Designing a minibinder against glutathione-specific gamma-glutamylcyclotransferase

Target, from Alphaproteobacteria: MPPPTSRAMSLTAEMVALCERMVPDPGPRPDLTYLDEAGYLTLAREYVEQNGPGPLWVFAYGSLIWNPGFTSVEHQRGTAHGWHRQFSMKLTRWRGTPEQPGLMLALERGGSCDGILFRLPEESTVEELARALQRETDGHEDIAYVRWINVRPERDRAEIRRALVFWAHPKGFHLPEPPTLNLAAHMLARACGHLGSGAAYLYNTVSKLAEHGIYDRNLWRLQEMVAKEILAMRSPTATK

Starting binder, 67 residues: MEREYSEEEVRAYLVELAKIYTDSKGKDSEARDRAFQRLIRELPPKYRGRLYRFLRNVLGIELEEED

Folding the sequences together gives this model.
């Protein structure tokens, strides 16, 4: 059962601090095509043109909820039917290393996903979307995972609203089998990259979803399991 | 008095930042920020960036970096 809004998370900021360490930035990947600022602006104009007249919406289901990197003028809860969030991407950089890989959420086909619709400001939509693209992609190749999806906004359940989403069903990219909750907890409790720990990623995602009244049963269980993993690693009798 | 700090010693400072953050929720953010800066000043400059990154990347706190 998802907890009520008054229930406290087991994973705390103090526990997250225990997972942080200095990890060098591995630098750019030689196999990717990197864009400069002008390139991201050009790309953003293409999405704005595809959107047509009217406001541009971004659907956030993971880190964009607590780390959007863009300004929005409105937000509300929404449901993406036919999609669910899942730790289906293994990370060897950013929040993990090849030696201790991390995990990132992706949007996968099936089920439903409650998240946040952000409306970009009309006067600066291109600029704000360019910031989002720059933060959410490593190289130009990652655009293949930026998609338009349909979202049912909370404030008008008869409406279907078109929104941009990042890391939606990355064909040929996601893990062949997503990790079990036990394995995911083990990985998230130990992974840290140059952008921070897997525990920080989970902590911020769960806490920010909860602030919006969104309780994901698997993520809630996962933050409980990660908290136990962290405490066990700090025991004098820990095997690690 | 410049010495080397172990990974565990620097992590203890991160834990203290997290405690200040937790204890100050819904309260005076200026006092919170002064407490953050006081802790950061206890460390030699080569460790301070890690504390600022933790504040920004984990706790969502933008603090102006000193020195």
């Amino acid at each position: 059962m998802p907890p009520p809004t008054s229930r406290a998370m087991s994973l705390t900021a103090e526990m997250v601090a225990l997972c942080e360490r200095m990890v060098p930035d591995p630098g750019p990947r030689p196999d990717l095509t990197y864009l400069d600022e002008a390139g991201y602006l050009t790309l953003a104009r293409e999405y704005v043109e595809q959107n047509g007249p009217g406001p541009l919406w971004v659907f956030a289901y993971g880190s964009l909820i607590w780390n959007p990197g863009f300004t929005s003028v409105e937000h509300q809860r929404g449901t993406a039917h036919g999609w669910h969030r899942q730790f289906s991407m293994k990370l060897t950089r950013w929040r993990g290393t090849p030696e201790q890989p991390g995990l990132m959420l992706a949007l996968e086909r099936g089920g439903s996903c409650d998240g946040i619709l952000f409306r970009l400001p009309e006067e600066s939509t291109v600029e704000e979307l360019a910031r989002a693209l720059q933060r959410e992609t490593d190289g130009h190749e990652d655009i293949a995972y930026v998609r338009w999806i349909n979202v049912r906004p909370e404030r008008d359940r008869a409406e279907i609203r078109r929104a941009l989403v990042f890391w939606a069903h990355p064909k040929g990219f996601h893990l062949p089998e997503p990790p079990t909750l036990n394995l995911a907890a083990h990985m998230l409790a130990r992974a840290c990259g140059h952008l921070g720990s897997g525990a920080a990623y989970l902590y911020n995602t769960v806490s920010k979803l909860a602030e919006h009244g969104i309780y994901d049963r698997n993520l809630w269980r996962l933050q409980e399991m990660v908290a136990k993993e962290i405490l066990a690693m700090r025991s004098p009798t820990a095997t690690k | 008095m410049e010495r080397e700090y172990s990974e565990e010693e620097v992590r203890a400072y991160l834990v203290e930042l997290a405690k200040i953050y937790t204890d100050s929720k819904g309260k005076d953010s200026e006092a919170r920020d002064r407490a953050f800066q006081r802790l950061i000043r206890e460390l030699p400059p080569k460790y301070r960036g890690r504390l600022y990154r933790f504040l920004r990347n984990v706790l969502g706190i933008e603090l102006e970096e000193e020195d």

Every structure and every effect on binding described here comes from computation, not experiment.

1. Binder E7 rests against target R21, and binder F54 against target A17 and E20. Is E7K+F54K bad news for predicted binding? Yes, it suffers badly, and no reliable bound arrangement emerges. Lysine may be unwelcome beside the target's arginine, a poor substitute for a packed ring, or both.

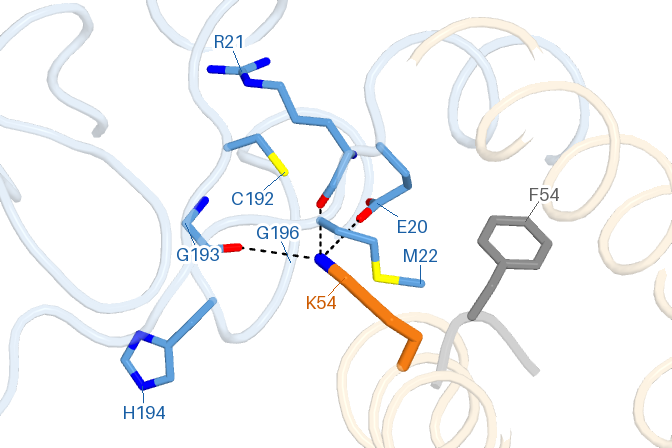
F54K near target E20, R21, M22 and H194, with the old side chain gray, the new one orange and target residues blue. In every panel, a dashed line is a polar contact in that particular model; only those that persist from model to model count as bonds in the text.

2. Binder R50 hydrogen-bonds to the target's E20 backbone and packs against R21 and M22. L55 makes no lasting contact, and N57 grazes target W66, L195 and N204. Is the target expected to be bound less tightly after R50A+L55A+N57R? No, more tightly, and this becomes the parent sequence. A50 only brushes target M22, while R57 gains a backbone hydrogen bond to target N204. R50 is evidently dispensable, though no single edit can take the credit.

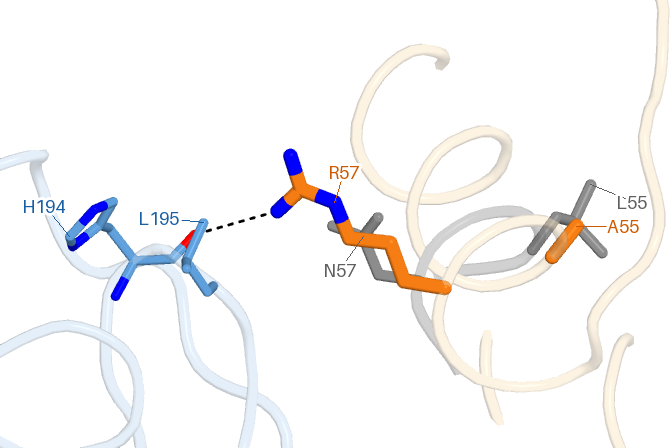
N57R and L55A near target H194 and L195.

3. Binder L14 lies against target E20, and L59 just reaches target A13. Does L14F+L59W weaken the modelled interaction? Yes, greatly. F14 adds target A17 and W59 settles against A13, but binder E7 and R11 lose their hydrogen bonds to the target backbone at M22 and E20. The added bulk may push the first helix away from that loop.

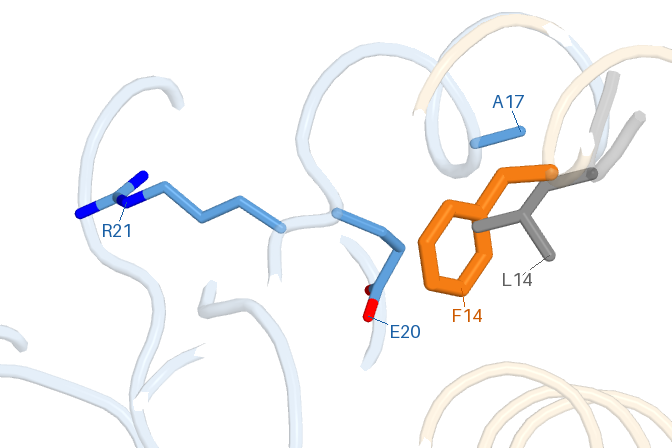
L14F near target A17, E20 and R21.

4. Binder R11 lies across target A17 and L18 and hydrogen-bonds to the E20 backbone, while R57 has its bond to target N204. Would swapping the parent sequence for the R11V+R57L variant improve predicted binding? No, it is a large setback. L57 keeps its bond and adds target L195, but V11 retains only L18. Suspicion falls on valine, which is short and has no side-chain hydrogen-bond donor.

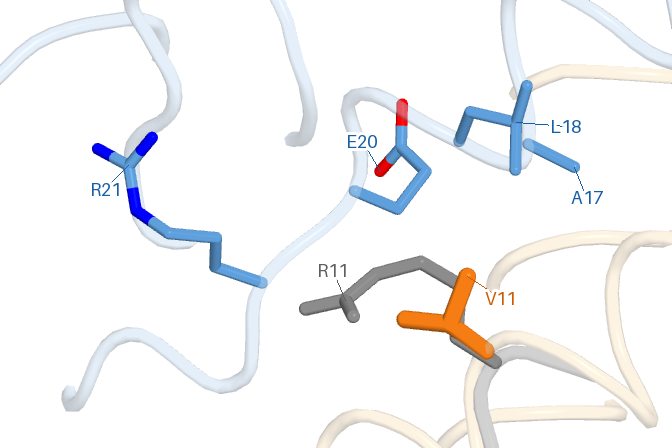
R11V near target A17, L18, E20 and R21.

5. Binder R11 and L14 meet the target between A17 and E20, and R53 skims target M22. If we make R11Q+L14I+R53K, do we lose predicted affinity? Yes, it falls sharply. Q11 bonds to the target backbone at L18 and E20 but leaves A17, I14 shifts from E20 to A17, and K53 grazes H194. Binder E7 also loses its bond to target M22, so these mild-looking edits may unsettle the fit along the loop.

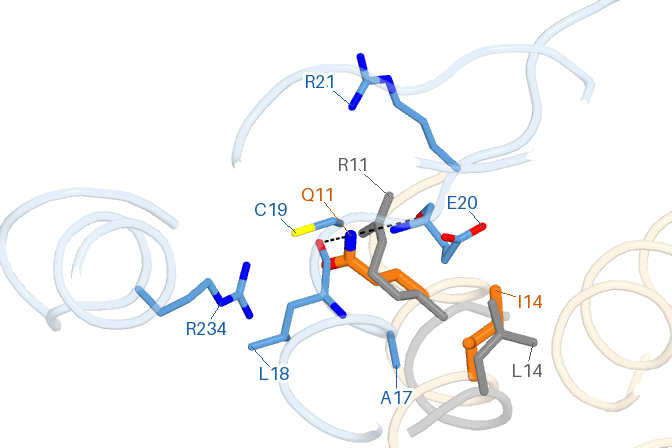
R11Q and L14I near target A17 through R21 and R234.

6. Binder E7 touches target R21 and hydrogen-bonds to the M22 backbone, while A50 hardly reaches M22. Is E7Q+A50F bad news for the design? No, good news: predicted binding rises, and both edits enter the parent sequence. Q7 keeps the bond and packs against target M22, F50 covers target E20, R21 and M22, and binder V10 and Y47 join in around M22. Enclosing that greasy methionine plausibly helps.

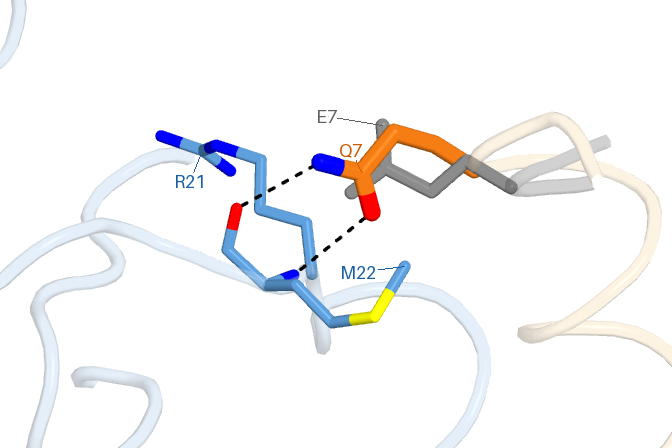
E7Q near target R21 and M22.

7. Binder Q7 holds the target's M22 backbone, and F54 covers target A17 and E20. Will the target be bound less tightly in the model after Q7F+F54H? Yes, much less tightly. F7 spreads over target E20 to M22 without the hydrogen bond, and H54 loses A17. Binder V10, R11 and F50 also shed contacts. A new ring apparently cannot make up for the lost bond and packing.

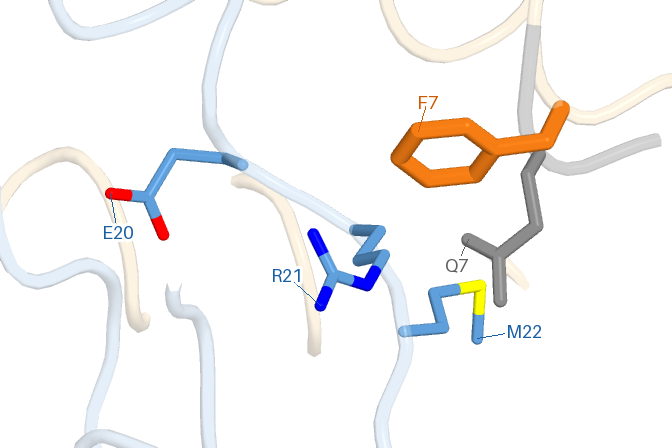
Q7F near target E20, R21 and M22.

8. Binder F54 spans target A17 and E20, and L59 sits at the edge of target A13. Does F54I+L59T weaken the predicted interaction? Yes, by a wide margin. I54 keeps only E20, and T59 makes no steady contact. Nearby packing reshuffles, with binder R11 leaving target A17 and V58 trading target Y203 for A13. Hydrophobicity alone may not suffice at position 54 without phenylalanine's broad face.

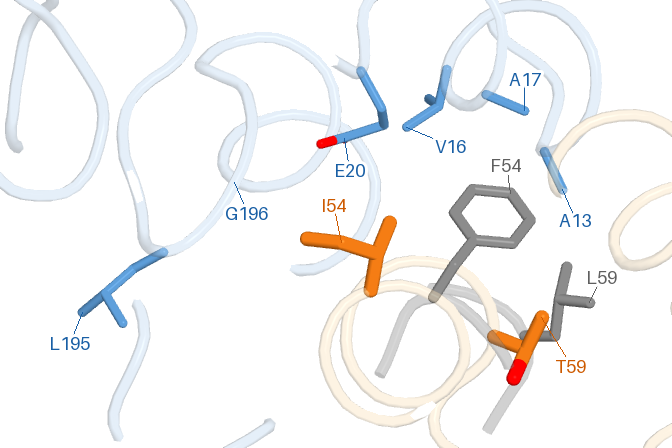
F54I and L59T near target A13, V16, A17 and E20.

9. Binder L14 touches target E20, A18 fits against target A13 and E14, and K19 also leans on E14. Would replacing the parent sequence with the L14W+A18W+K19H variant improve computed binding? No, it is a severe setback, with no dependable placement on the target. Two tryptophans probably crowd the place where the binder's first helix meets the target's helix.

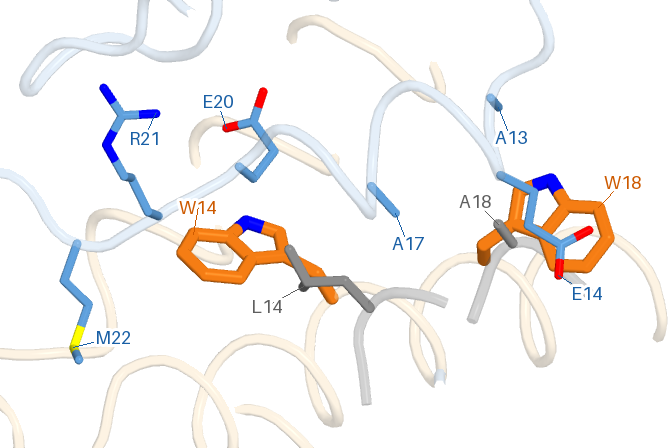
L14W and A18W near target A13, E14, A17 and E20.

10. Binder E2, in a loop, has no regular target partner, and Y21 grazes target A13. If we make E2D+Y21W, do we lose affinity? No, predicted affinity is about the same, and the parent sequence stays. D2 remains uninvolved, while W21 rests on A13. This peripheral site seems to have room for a larger ring without rewarding it.

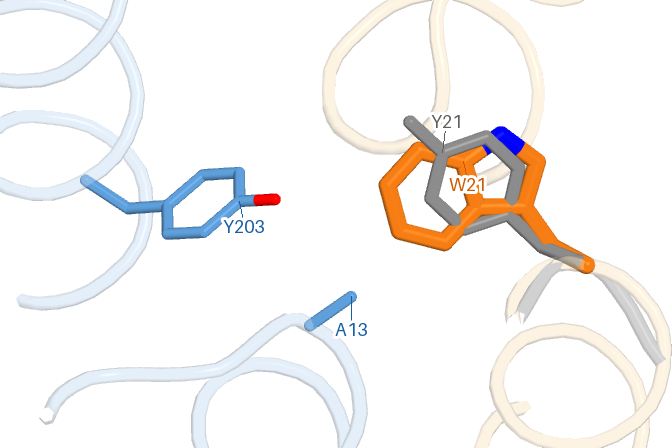
Y21W near target A13 and Y203.

11. Binder R11 packs against target A17 and L18 and bonds to the L18 and E20 backbone, despite the like charge of target R234 nearby. V15 touches target L18, and Y21 brushes A13. Is R11F+V15T+Y21N bad news for modelled binding? Yes, it suffers heavily. F11 preserves the packing but loses the hydrogen bonds, T15 and N21 disengage, and binder K19 leaves target E14. Removing the like charge apparently does not offset these losses.

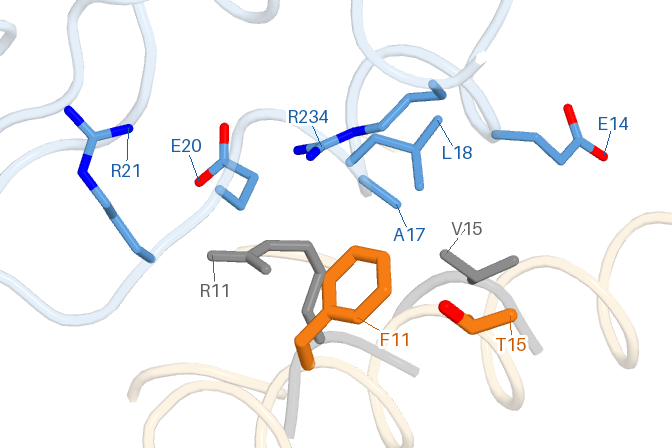
R11F and V15T near target E14, A17, L18, E20 and R234.

12. Binder V15 sits on target L18, and K19 on target E14. Is the target predicted to be bound less tightly after V15P+K19R? Yes, less tightly. P15 touches both A17 and L18, but binder R11 stops packing against them, and R19 scarcely reaches E14. Proline lacks the backbone NH that a helix needs and may distort this one.

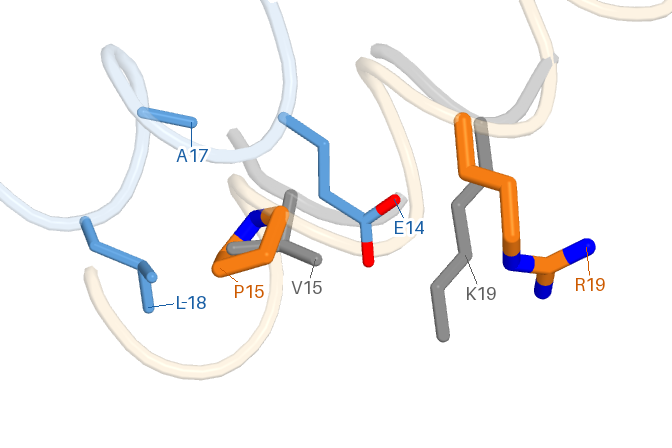
V15P and K19R near target E14, A17 and L18.

13. Binder R11 grips the target from A17 to E20, while L59 makes glancing contact with target A13. Does R11P+L59P weaken the computed interaction? Yes, drastically, leaving no trustworthy complex. Proline cannot supply arginine's hydrogen bonds, and placing one in each contacting helix probably disrupts the binder's shape too.

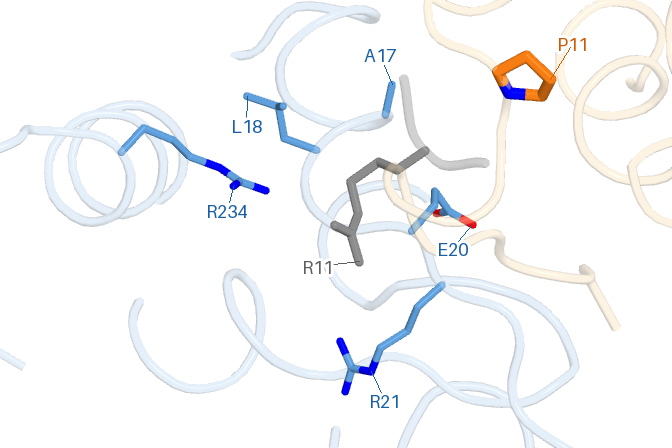
R11P laid onto the parent sequence's pose, near target A17, L18, E20, R21 and R234.

14. Binder A12 makes no consistent target contact, and F50 covers target E20, R21 and M22. Would trading the parent sequence for the A12G+F50H variant improve predicted binding? No, it is a lateral change and is not kept. G12 stays clear of the target, and H50 retains R21 and M22. A more polar ring seems adequate here, even without touching E20.

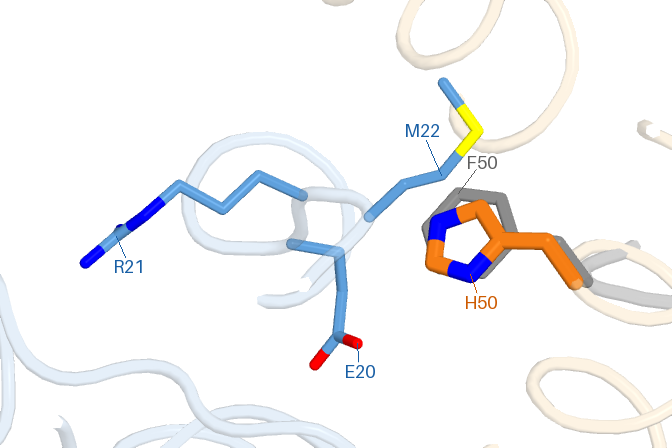
F50H near target E20, R21 and M22.

15. Binder L14 meets target E20, V15 meets L18, and A18 meets A13 and E14. If we make L14W+V15Y+A18W, do we lose modelled affinity? Yes, it falls steeply, and no convincing binding arrangement is found. As in trial 9, large aromatics on this helix face probably hold the two proteins apart.

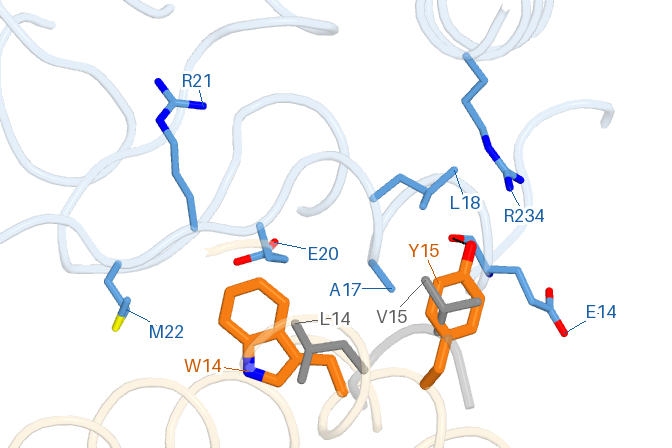
V15Y and L14W near target E14, A17, L18 and E20.

16. Binder R53 now has no lasting target contact, and V58 packs against target V16 and Y203. Is R53D+V58F bad news for predicted binding? No, binding rises, and this becomes the parent sequence. F58 reaches target A13, V16, A200, Y203 and N204, with a backbone hydrogen bond to N204. Binder R57 switches its bond from N204 to the target's H194 backbone and no longer sits close to target R95. Filling this largely nonpolar patch probably helps, though D53, which makes no steady contact, could contribute through its charge.

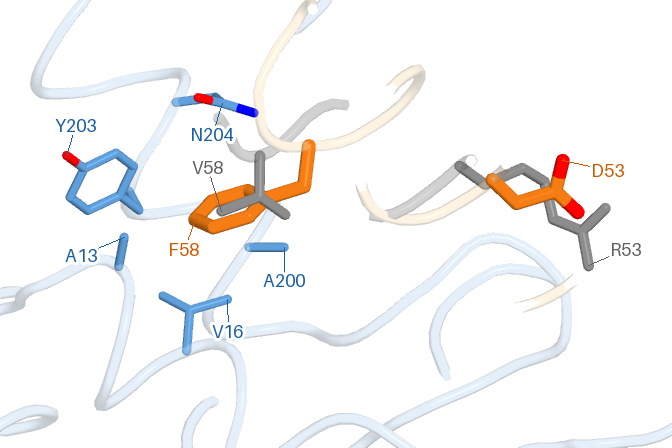
V58F and R53D near target A13, V16, A200, Y203 and N204.

The best design comes from trial 16 and carries E7Q+R50F+R53D+L55A+N57R+V58F relative to the start. It is predicted to bind far better, with a confidently modelled interface.

Final binder: MEREYSQEEVRAYLVELAKIYTDSKGKDSEARDRAFQRLIRELPPKYRGFLYDFARRFLGIELEEED

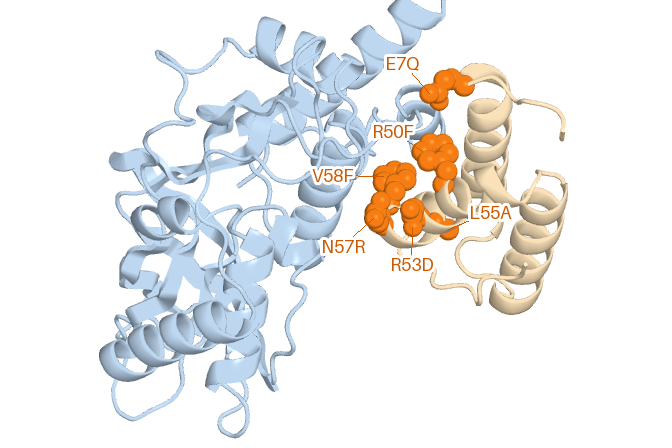
The whole final complex, with the target pale blue, the binder pale orange and side chains that differ from the start as orange spheres.

What does this target want from a binder? Since edits always came in groups, preferences at single positions remain inferences. On the binder's first helix, the predictions favor hydrogen bonds to the target backbone, from Q7 to M22 and from R11 to L18 and E20. They also favor keeping the modest nonpolar side chains L14, V15 and A18 against the target stretch from A13 to E20. Binder E8 forms a salt bridge with target R234, though it was never varied.

On the third helix, the predictions favor rings: phenylalanine or histidine at 50 over target R21 and M22, with binder V10 and Y47 also around M22; phenylalanine at 54 over target A17 and E20; and phenylalanine at 58 among target A13, V16, A200, Y203 and N204. They argue against replacing R11 or F54, crowding positions 14, 15 and 18 with aromatics, and putting proline in the contacting helices.